# Fitting a helical minibinder to a DWNN domain

This site asks a binder to handle charge and grease side by side. Long, basic side chains lie among exposed isoleucines on the target's strands, with small serines and further hydrophobic residues in the neighbouring loops. A binder has to cover the nonpolar patches without leaving the polar groups short of partners.

The target is a DWNN domain-containing protein from jawed vertebrates (Gnathostomata). All structures and effects on binding described here are computed, not measured.

Target sequence: MAHIHYKFSSKLSYDTVVFDGPNISLTDLKKQIMGREKLRAGDCDLQIINAQTKEEFTEDGGHIPKGSSVIVRRIPLIGVKSSSNSRFVDRQNANVLGFFL

Starting design, an 85-residue minibinder: SEVERDVEIMKDWLKEEIQEIEEMLKRTDDYDLMLMPIESDLRRARKFLRYLREKGAPEEKIKEIEEFMKEFEELKKEVEEKKNQ

Predicted starting complex, target first:
Amino acid sequence: MAHIHYKFSSKLSYDTVVFDGPNISLTDLKKQIMGREKLRAGDCDLQIINAQTKEEFTEDGGHIPKGSSVIVRRIPLIGVKSSSNSRFVDRQNANVLGFFL
Amino acid sequence: SEVERDVEIMKDWLKEEIQEIEEMLKRTDDYDLMLMPIESDLRRARKFLRYLREKGAPEEKIKEIEEFMKEFEELKKEVEEKKNQ
């Protein structure tokens, strides 16, 4: 089993996402983190940052290798005309069971 | 109203971010972990102000967001000074 270690910037310790294979897509990582943290994809986006380089993982950055440590930030999606690139999730929704819809 | 709700959500988020950065300053000297979020949050707040003005939001609500942004800018300066010491 492969692991990604993630920490919200406000927290002191890391939690773990478990998956199969050598890496995980940014979209799948966000879905798993949102599900574990009970965040609604319709209410927020996540910013995923490499904990060592401090650089953001983007859709163009592809997959996150197993064993990576990442910093996670919750980004509000309210009333703001953000970049049109906020299409990182195919199945965002309002709850854990439906977050992949 | 929807605009009023959005203002309160943004205010709460900015307040939480400021508090988080202030706590991080007490615990670590990894200033890049603070500066990247600060700049990202300010960019989002500026976009939100444009949205409020387009919607004709009350000046009082705009000022509430601007006050948090001013506090955030001062915090940014403090972090930058520490990084460059």
């Amino acid at each position: 089993m492969a692991h990604i270690h993630y920490k919200f910037s406000s927290k002191l310790s890391y939690d773990t996402v478990v998956f199969d294979g050598p890496n995980i897509s940014l979209t799948d990582l966000k879905k798993q983190i949102m599900g574990r943290e009970k965040l609604r994809a319709g209410d927020c986006d996540l910013q995923i940052i490499n904990a060592q380089t401090k650089e953001e993982f983007t859709e163009d950055g592809g997959h996150i290798p197993k064993g990576s440590s990442v910093i996670v930030r919750r980004i509000p999606l309210i009333g703001v005309k953000s970049s049109s690139n906020s299409r990182f999730v195919d199945r965002q929704n309002a709850n854990v069971l439906g977050f992949f819809l | 109203s929807e605009v009023e709700r959005d203002v309160e959500i943004m205010k709460d988020w900015l307040k939480e971010e400021i508090q988080e950065i202030e706590e991080m300053l007490k615990r670590t000297d990894d200033y890049d972990l603070m500066l990247m979020p600060i700049e990202s949050d300010l960019r989002r707040a500026r976009k939100f102000l444009r949205y409020l003005r387009e919607k004709g939001a009350p000046e009082e609500k705009i000022k509430e967001i601007e006050e948090f942004m001013k506090e955030f800018e001062e915090l940014k300066k403090e972090v930058e000074e520490k990084k460059n010491q």

In the starting model, the binder's first helix runs past target S9 and S10 and along the stretch from R73 to I78. Its second helix meets target I49, K54, R73 and I75. Each step alters the running best, which is initially this design.

## 1. D30→F

Following D30→F, the binder is predicted to bind the target more weakly. Binder D30 sits in the loop between the helices and forms a salt bridge with target K54. Phenylalanine replaces that charge with a large aromatic ring, and the variant has no reliable modelled placement. This step alone cannot separate the loss of charge from the added bulk. The swap is dropped.

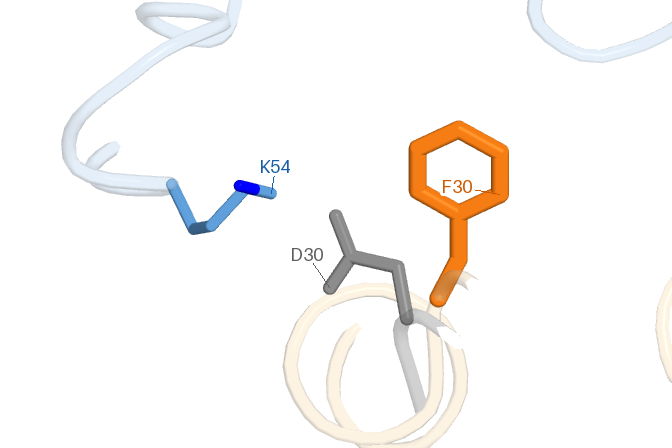
D30→F near target K54, with the variant laid onto the earlier design's pose, the old side chain gray, the new one orange and target residues blue. These views use one predicted model apiece and draw its polar contacts as dashes; the description keeps to bonds found in a majority of the models.

## 2. W13→Q

The W13→Q variant is expected to show weaker binding than the running best. In the first helix, binder W13 hydrogen-bonds to the backbone of target R74 and lies against I75 and P76. With glutamine, the binder cannot be placed with confidence. Glutamine can still donate a hydrogen bond, so the likely loss is the broad, rigid ring that combines this bond with nonpolar cover. W13 stays.

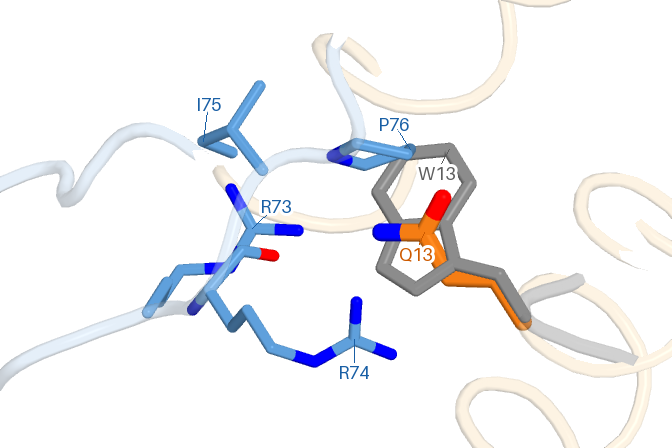
W13→Q beside target R73, R74, I75 and P76, with the variant laid onto the earlier design's pose.

## 3. D41→E

Given D41→E, the variant is expected to fall short of the running best in binding the target. Binder D41, in the second helix, forms a salt bridge with target R73. Glutamate keeps the charge and adds just one methylene, yet the modelled complex becomes uncertain. This suggests that the position needs the right reach as well as the right charge. D41 is kept.

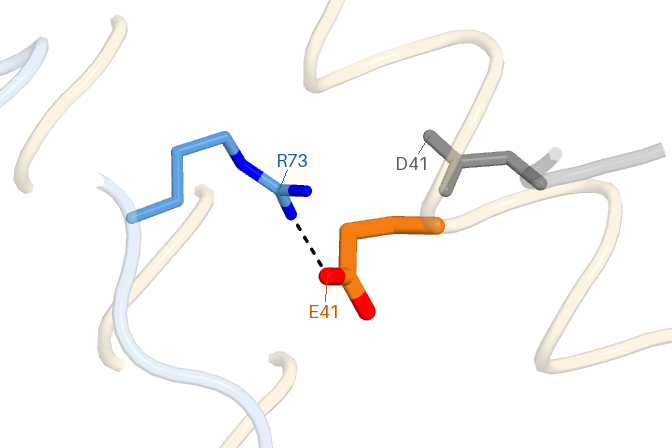
D41→E shown with target R73.

## 4. E20→M

All told, the E20→M variant is predicted to bind the target about as well as the running best. Binder E20, in the first helix, rests against target S9 and S10, hydrogen-bonding to S9 and to the backbone of S10. Methionine only grazes S9, and the binder repositions. Those hydrogen bonds seem dispensable here, perhaps because they do little more than replace bonds to water. With no gain, the swap is not adopted.

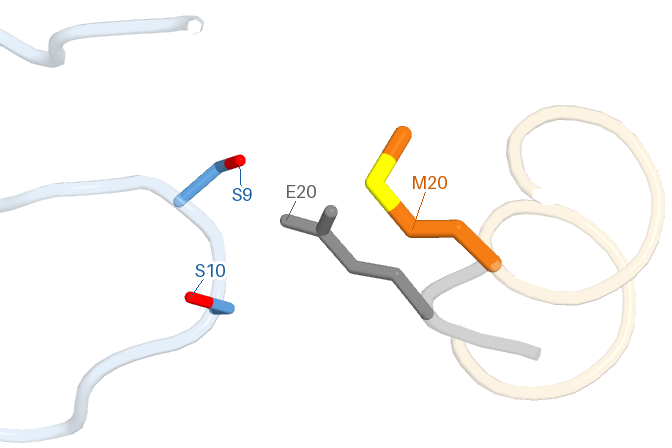
E20→M beside target S9 and S10.

## 5. D6→S

With D6→S applied, predicted binding is roughly maintained. Binder D6, early in the first helix, leans on target I78. The smaller serine keeps only a faint contact as the binder settles differently. An aspartate offers little nonpolar surface to an isoleucine, so there may be little to lose in this design. The running best is unchanged.

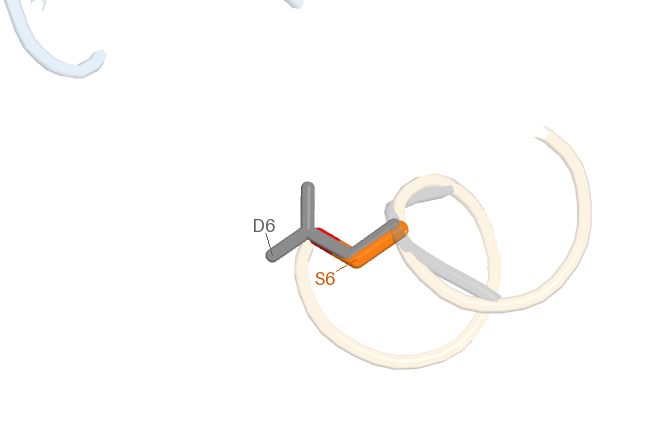
D6→S, with the old binder laid onto the new pose and no target residue close enough to be drawn.

## 6. E20→F and L33→Q

E20→F and L33→Q, applied together, yield a looser binder in the prediction. Binder E20 bonds to the target's S9–S10 loop, while L33 in the second helix lies against target K54. No dependable arrangement emerges for the variant. Since methionine is tolerated at position 20, losing the acid is an unlikely explanation on its own. The rigid ring may fit poorly, or glutamine may be a poor partner for the lysine's hydrocarbon stem. Neither swap is carried forward.

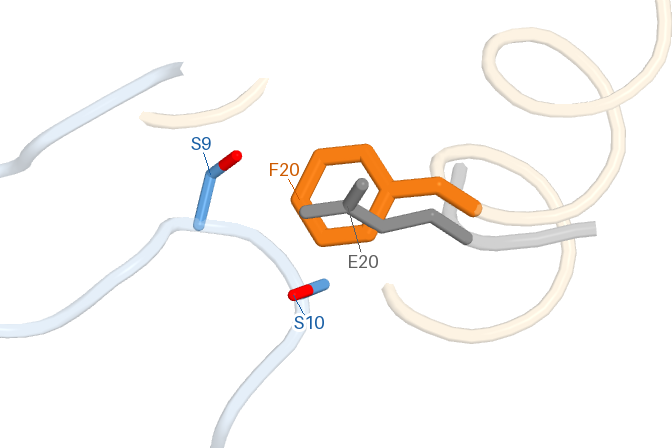
E20→F beside target S9 and S10.

## 7. D30→S

Following D30→S, the binder is predicted to bind about as strongly as before. The salt bridge from binder D30 to target K54 disappears, serine finds no lasting partner, and the binder moves. The bridge therefore looks optional, and the setback in step 1 more likely comes from placing a large hydrophobic group in this loop. D30 remains.

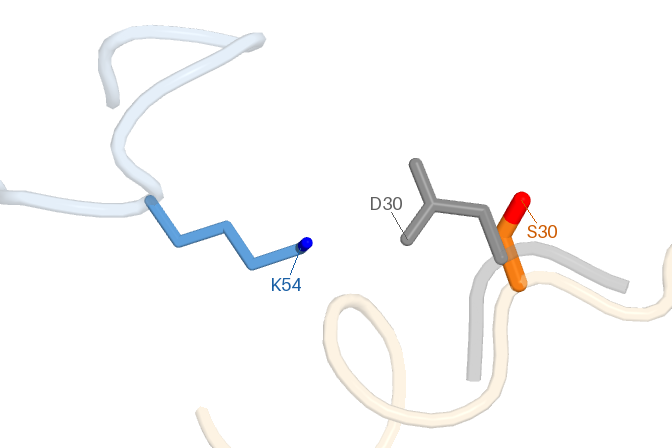
D30→S shown with target K54.

## 8. E17→F and D30→L

The variant with E17→F and D30→L is expected to show weaker binding than the running best. Binder E17, in the first helix, pairs with target R73, and D30 pairs with K54. Both acids become hydrophobic, and the model gives no trustworthy complex. Either swap could be responsible: one takes a partner from R73, and the other again puts a greasy side chain in the loop. Both are discarded.

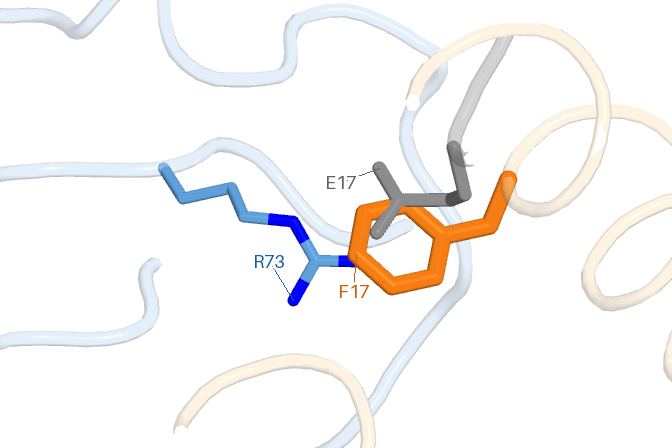
E17→F shown with target R73.

## 9. F48→H

Given F48→H, the variant is expected to roughly equal the running best in binding the target. Binder F48, in the second helix, only brushes target I78. Histidine makes fuller contact with I78 as the binder adjusts. The closer fit brings no clear benefit, possibly because a more polar ring gains less from covering an isoleucine. F48 is retained.

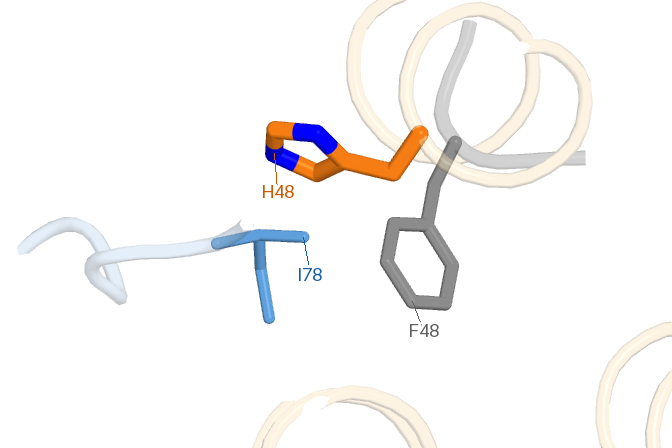
F48→H beside target I78, with the old binder laid onto the new pose.

## 10. D41→R

All told, the D41→R variant is predicted to bind the target more weakly. The swap turns the binder's salt-bridge partner for target R73 into a long side chain of the same charge as R73, and the binder's position becomes unresolved. Repulsion is plausible, but glutamate also scores poorly here, so extra length may contribute. Aspartate, the shortest of the three, stays.

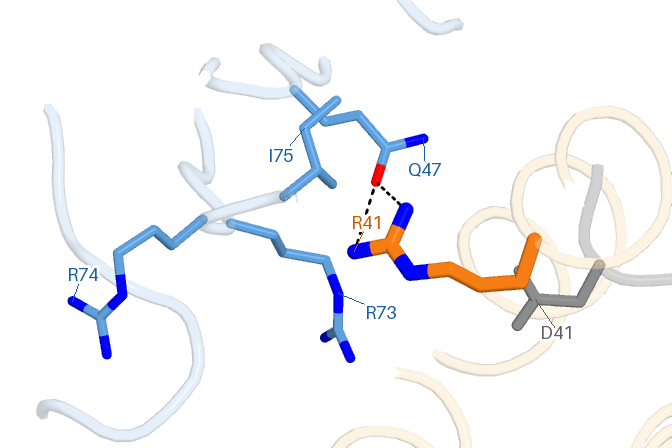
D41→R among target Q47, R73, R74 and I75.

## 11. E2→R and M24→K

With E2→R and M24→K applied, predicted binding is greatly enhanced. The swaps lie at opposite ends of the first helix. Binder E2 has no persistent target contact, whereas R2 lightly touches target V80 and K81. Binder M24 only skims target S9, whereas K24 hydrogen-bonds to both its side chain and its backbone in a shifted complex.

Lysine's flexible stem and donor tip suit a loop with exposed oxygens, making K24 the more obvious explanation. Neither swap is tested alone, however, so the credit belongs to the pair. Both are carried forward in the new running best.

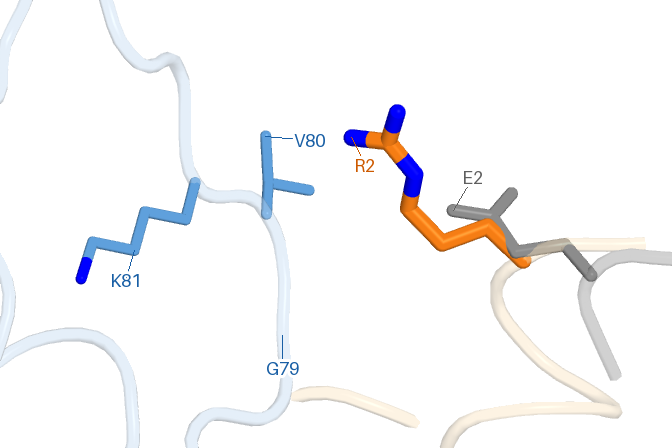
E2→R near target G79, V80 and K81.

## 12. L33→I and R43→Q

L33→I and R43→Q, applied to this binder, yield a predicted loss of affinity. Both lie in the second helix. Isoleucine at binder position 33 rests against target K54 just as leucine does, and neither arginine nor glutamine at 43 holds a target contact. The binder shifts, but the contacts do not explain the decline. Both swaps are dropped.

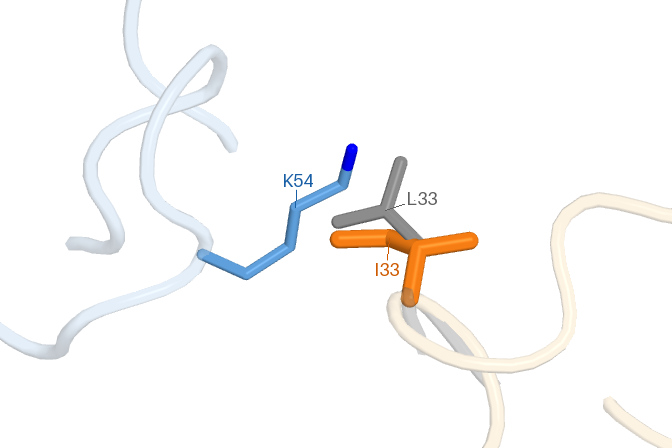
L33→I beside target K54.

## 13. D6→L and R27→I

Following D6→L and R27→I, the binder is predicted to bind far more weakly. In the current running best, binder D6 touches target I78 and also hydrogen-bonds to the backbone of G79. Binder R27, late in the first helix, has no stable contact. The variant cannot be docked convincingly.

Leucine might seem a natural partner for I78, but its side chain cannot make the bond to G79. The tolerated serine of step 5 is small and polar, and was tried before that bond appeared. R27→I may also contribute by exposing hydrophobic surface. Neither swap is kept.

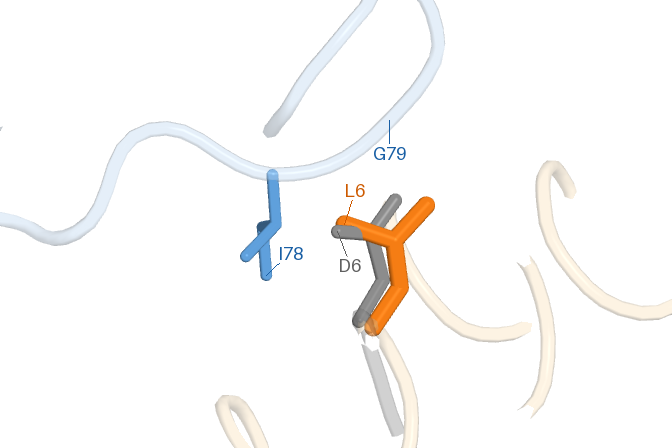
D6→L beside target I78 and G79, with the variant laid onto the earlier design's pose.

## 14. P37→D

The P37→D variant is expected to show much weaker binding than the running best. Binder P37, in the second helix, sits against target R73. Aspartate keeps that contact and adds a salt bridge to R73 and a hydrogen bond to target S9. As the binder moves, its L33 reaches target I71, M36 reaches K54 and S40 bonds to R73, while E20 loses its hold on S9.

The new contacts look attractive and do not readily account for so large a decline. One possibility is that burying another acid, where binder E17 and D41 already serve R73, costs more than it returns. The swap is rejected.

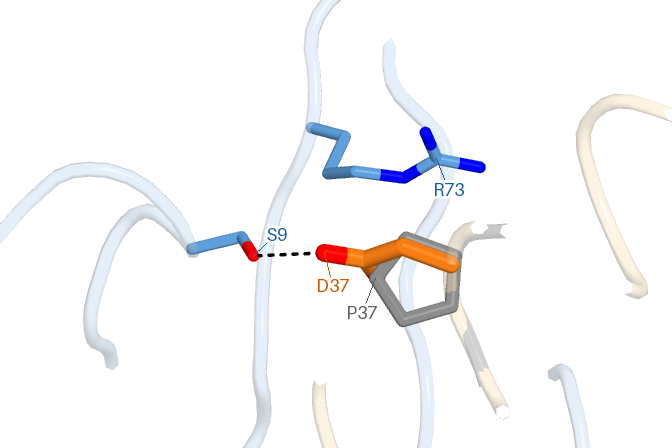
P37→D with target S9 and R73, the old binder laid onto the new pose.

## 15. R44→Q

Given R44→Q, the variant is expected to fall short of the running best in binding the target. Binder R44, in the second helix, lies against target I75. The shorter glutamine hardly reaches I75, and in the altered complex binder E20 no longer rests against target S9. Arginine looks out of place on such a basic surface, but its long stem probably provides useful nonpolar cover. R44 stays.

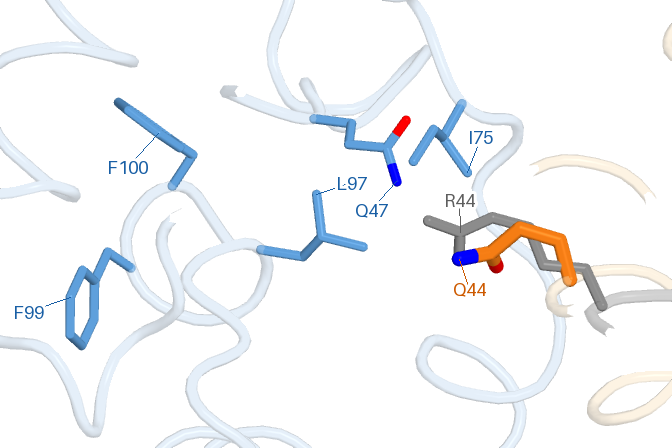
R44→Q with target Q47, I75, L97, F99 and F100.

## 16. P37→M

All told, the P37→M variant is predicted to bind the target far more strongly. Where binder P37 contacts only target R73, methionine spans R73 and S9. The binder resettles, and E20 gains a hydrogen bond to the backbone of target S10. Binder K24 now lies against S9, giving up its bond to that side chain and approaching the like-charged target K7.

A flexible, uncharged side chain appears to fill this space well. Removing proline may help the helix, but aspartate removes it too and fares much worse, so the identity of the replacement evidently matters. The swap is kept.

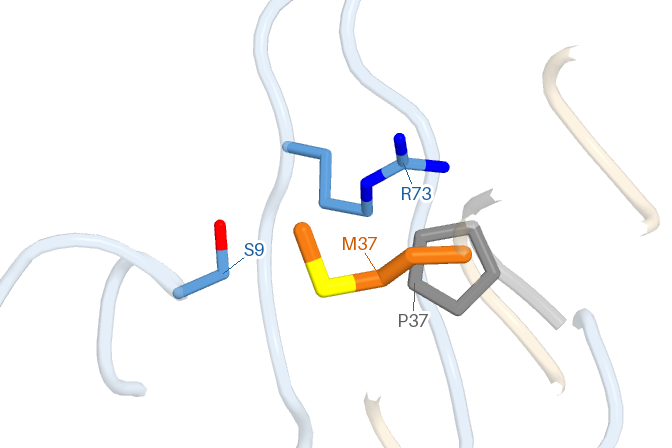
P37→M beside target S9 and R73.

## The resulting design

The best design overall carries E2→R, M24→K and P37→M. It is predicted to bind far better than the starting design, and its interface is modelled with confidence.

Final sequence: SRVERDVEIMKDWLKEEIQEIEEKLKRTDDYDLMLMMIESDLRRARKFLRYLREKGAPEEKIKEIEEFMKEFEELKKEVEEKKNQ

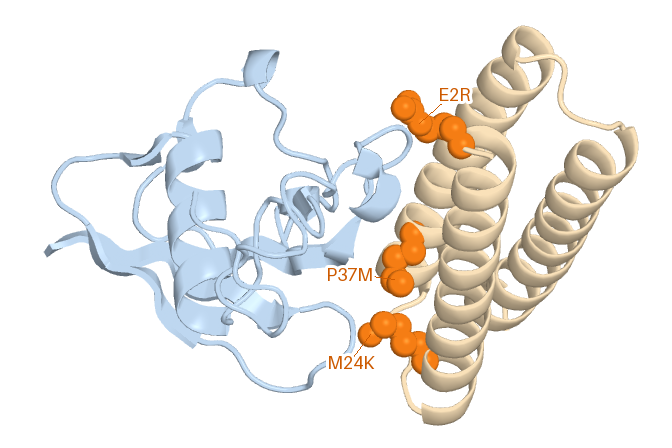
The whole final complex, with the target pale blue, the binder pale orange and the side chains that differ from the start as orange spheres.

## What this target wants

The predictions favor an interface centred on target R73 to P76. Binder W13 supplies a large ring that covers P76 and bonds to the R74 backbone. Acids meet the target's arginines, with binder E16 facing R74 and both E17 and D41 facing R73. Position 41 prefers the short aspartate, while E16 is untested and E17 is changed only in a pair. At position 44, a long side chain that reaches target I75 is favored even though it is positive.

Between target S9 and R73, the predictions favor methionine at binder position 37. Lysine at 24, bonding to the S9 backbone, is favored together with arginine at 2. At the edges, binder D6, I9, M10 and F48 surround target I78, L33 covers K54 and I71, and M36 covers I49. There is some latitude, since M20, S30, S6 and H48 are each about neutral in the starting design.

The predictions argue against an acid at binder position 37, glutamate or arginine at 41, glutamine at 13 or 44, and a bulky hydrophobe in the loop at 30. Changes to L33 and a leucine at 6 deserve caution, although that evidence comes only from paired swaps. Throughout, a side chain's length and fit are a better guide to predicted binding than the prospect of another salt bridge.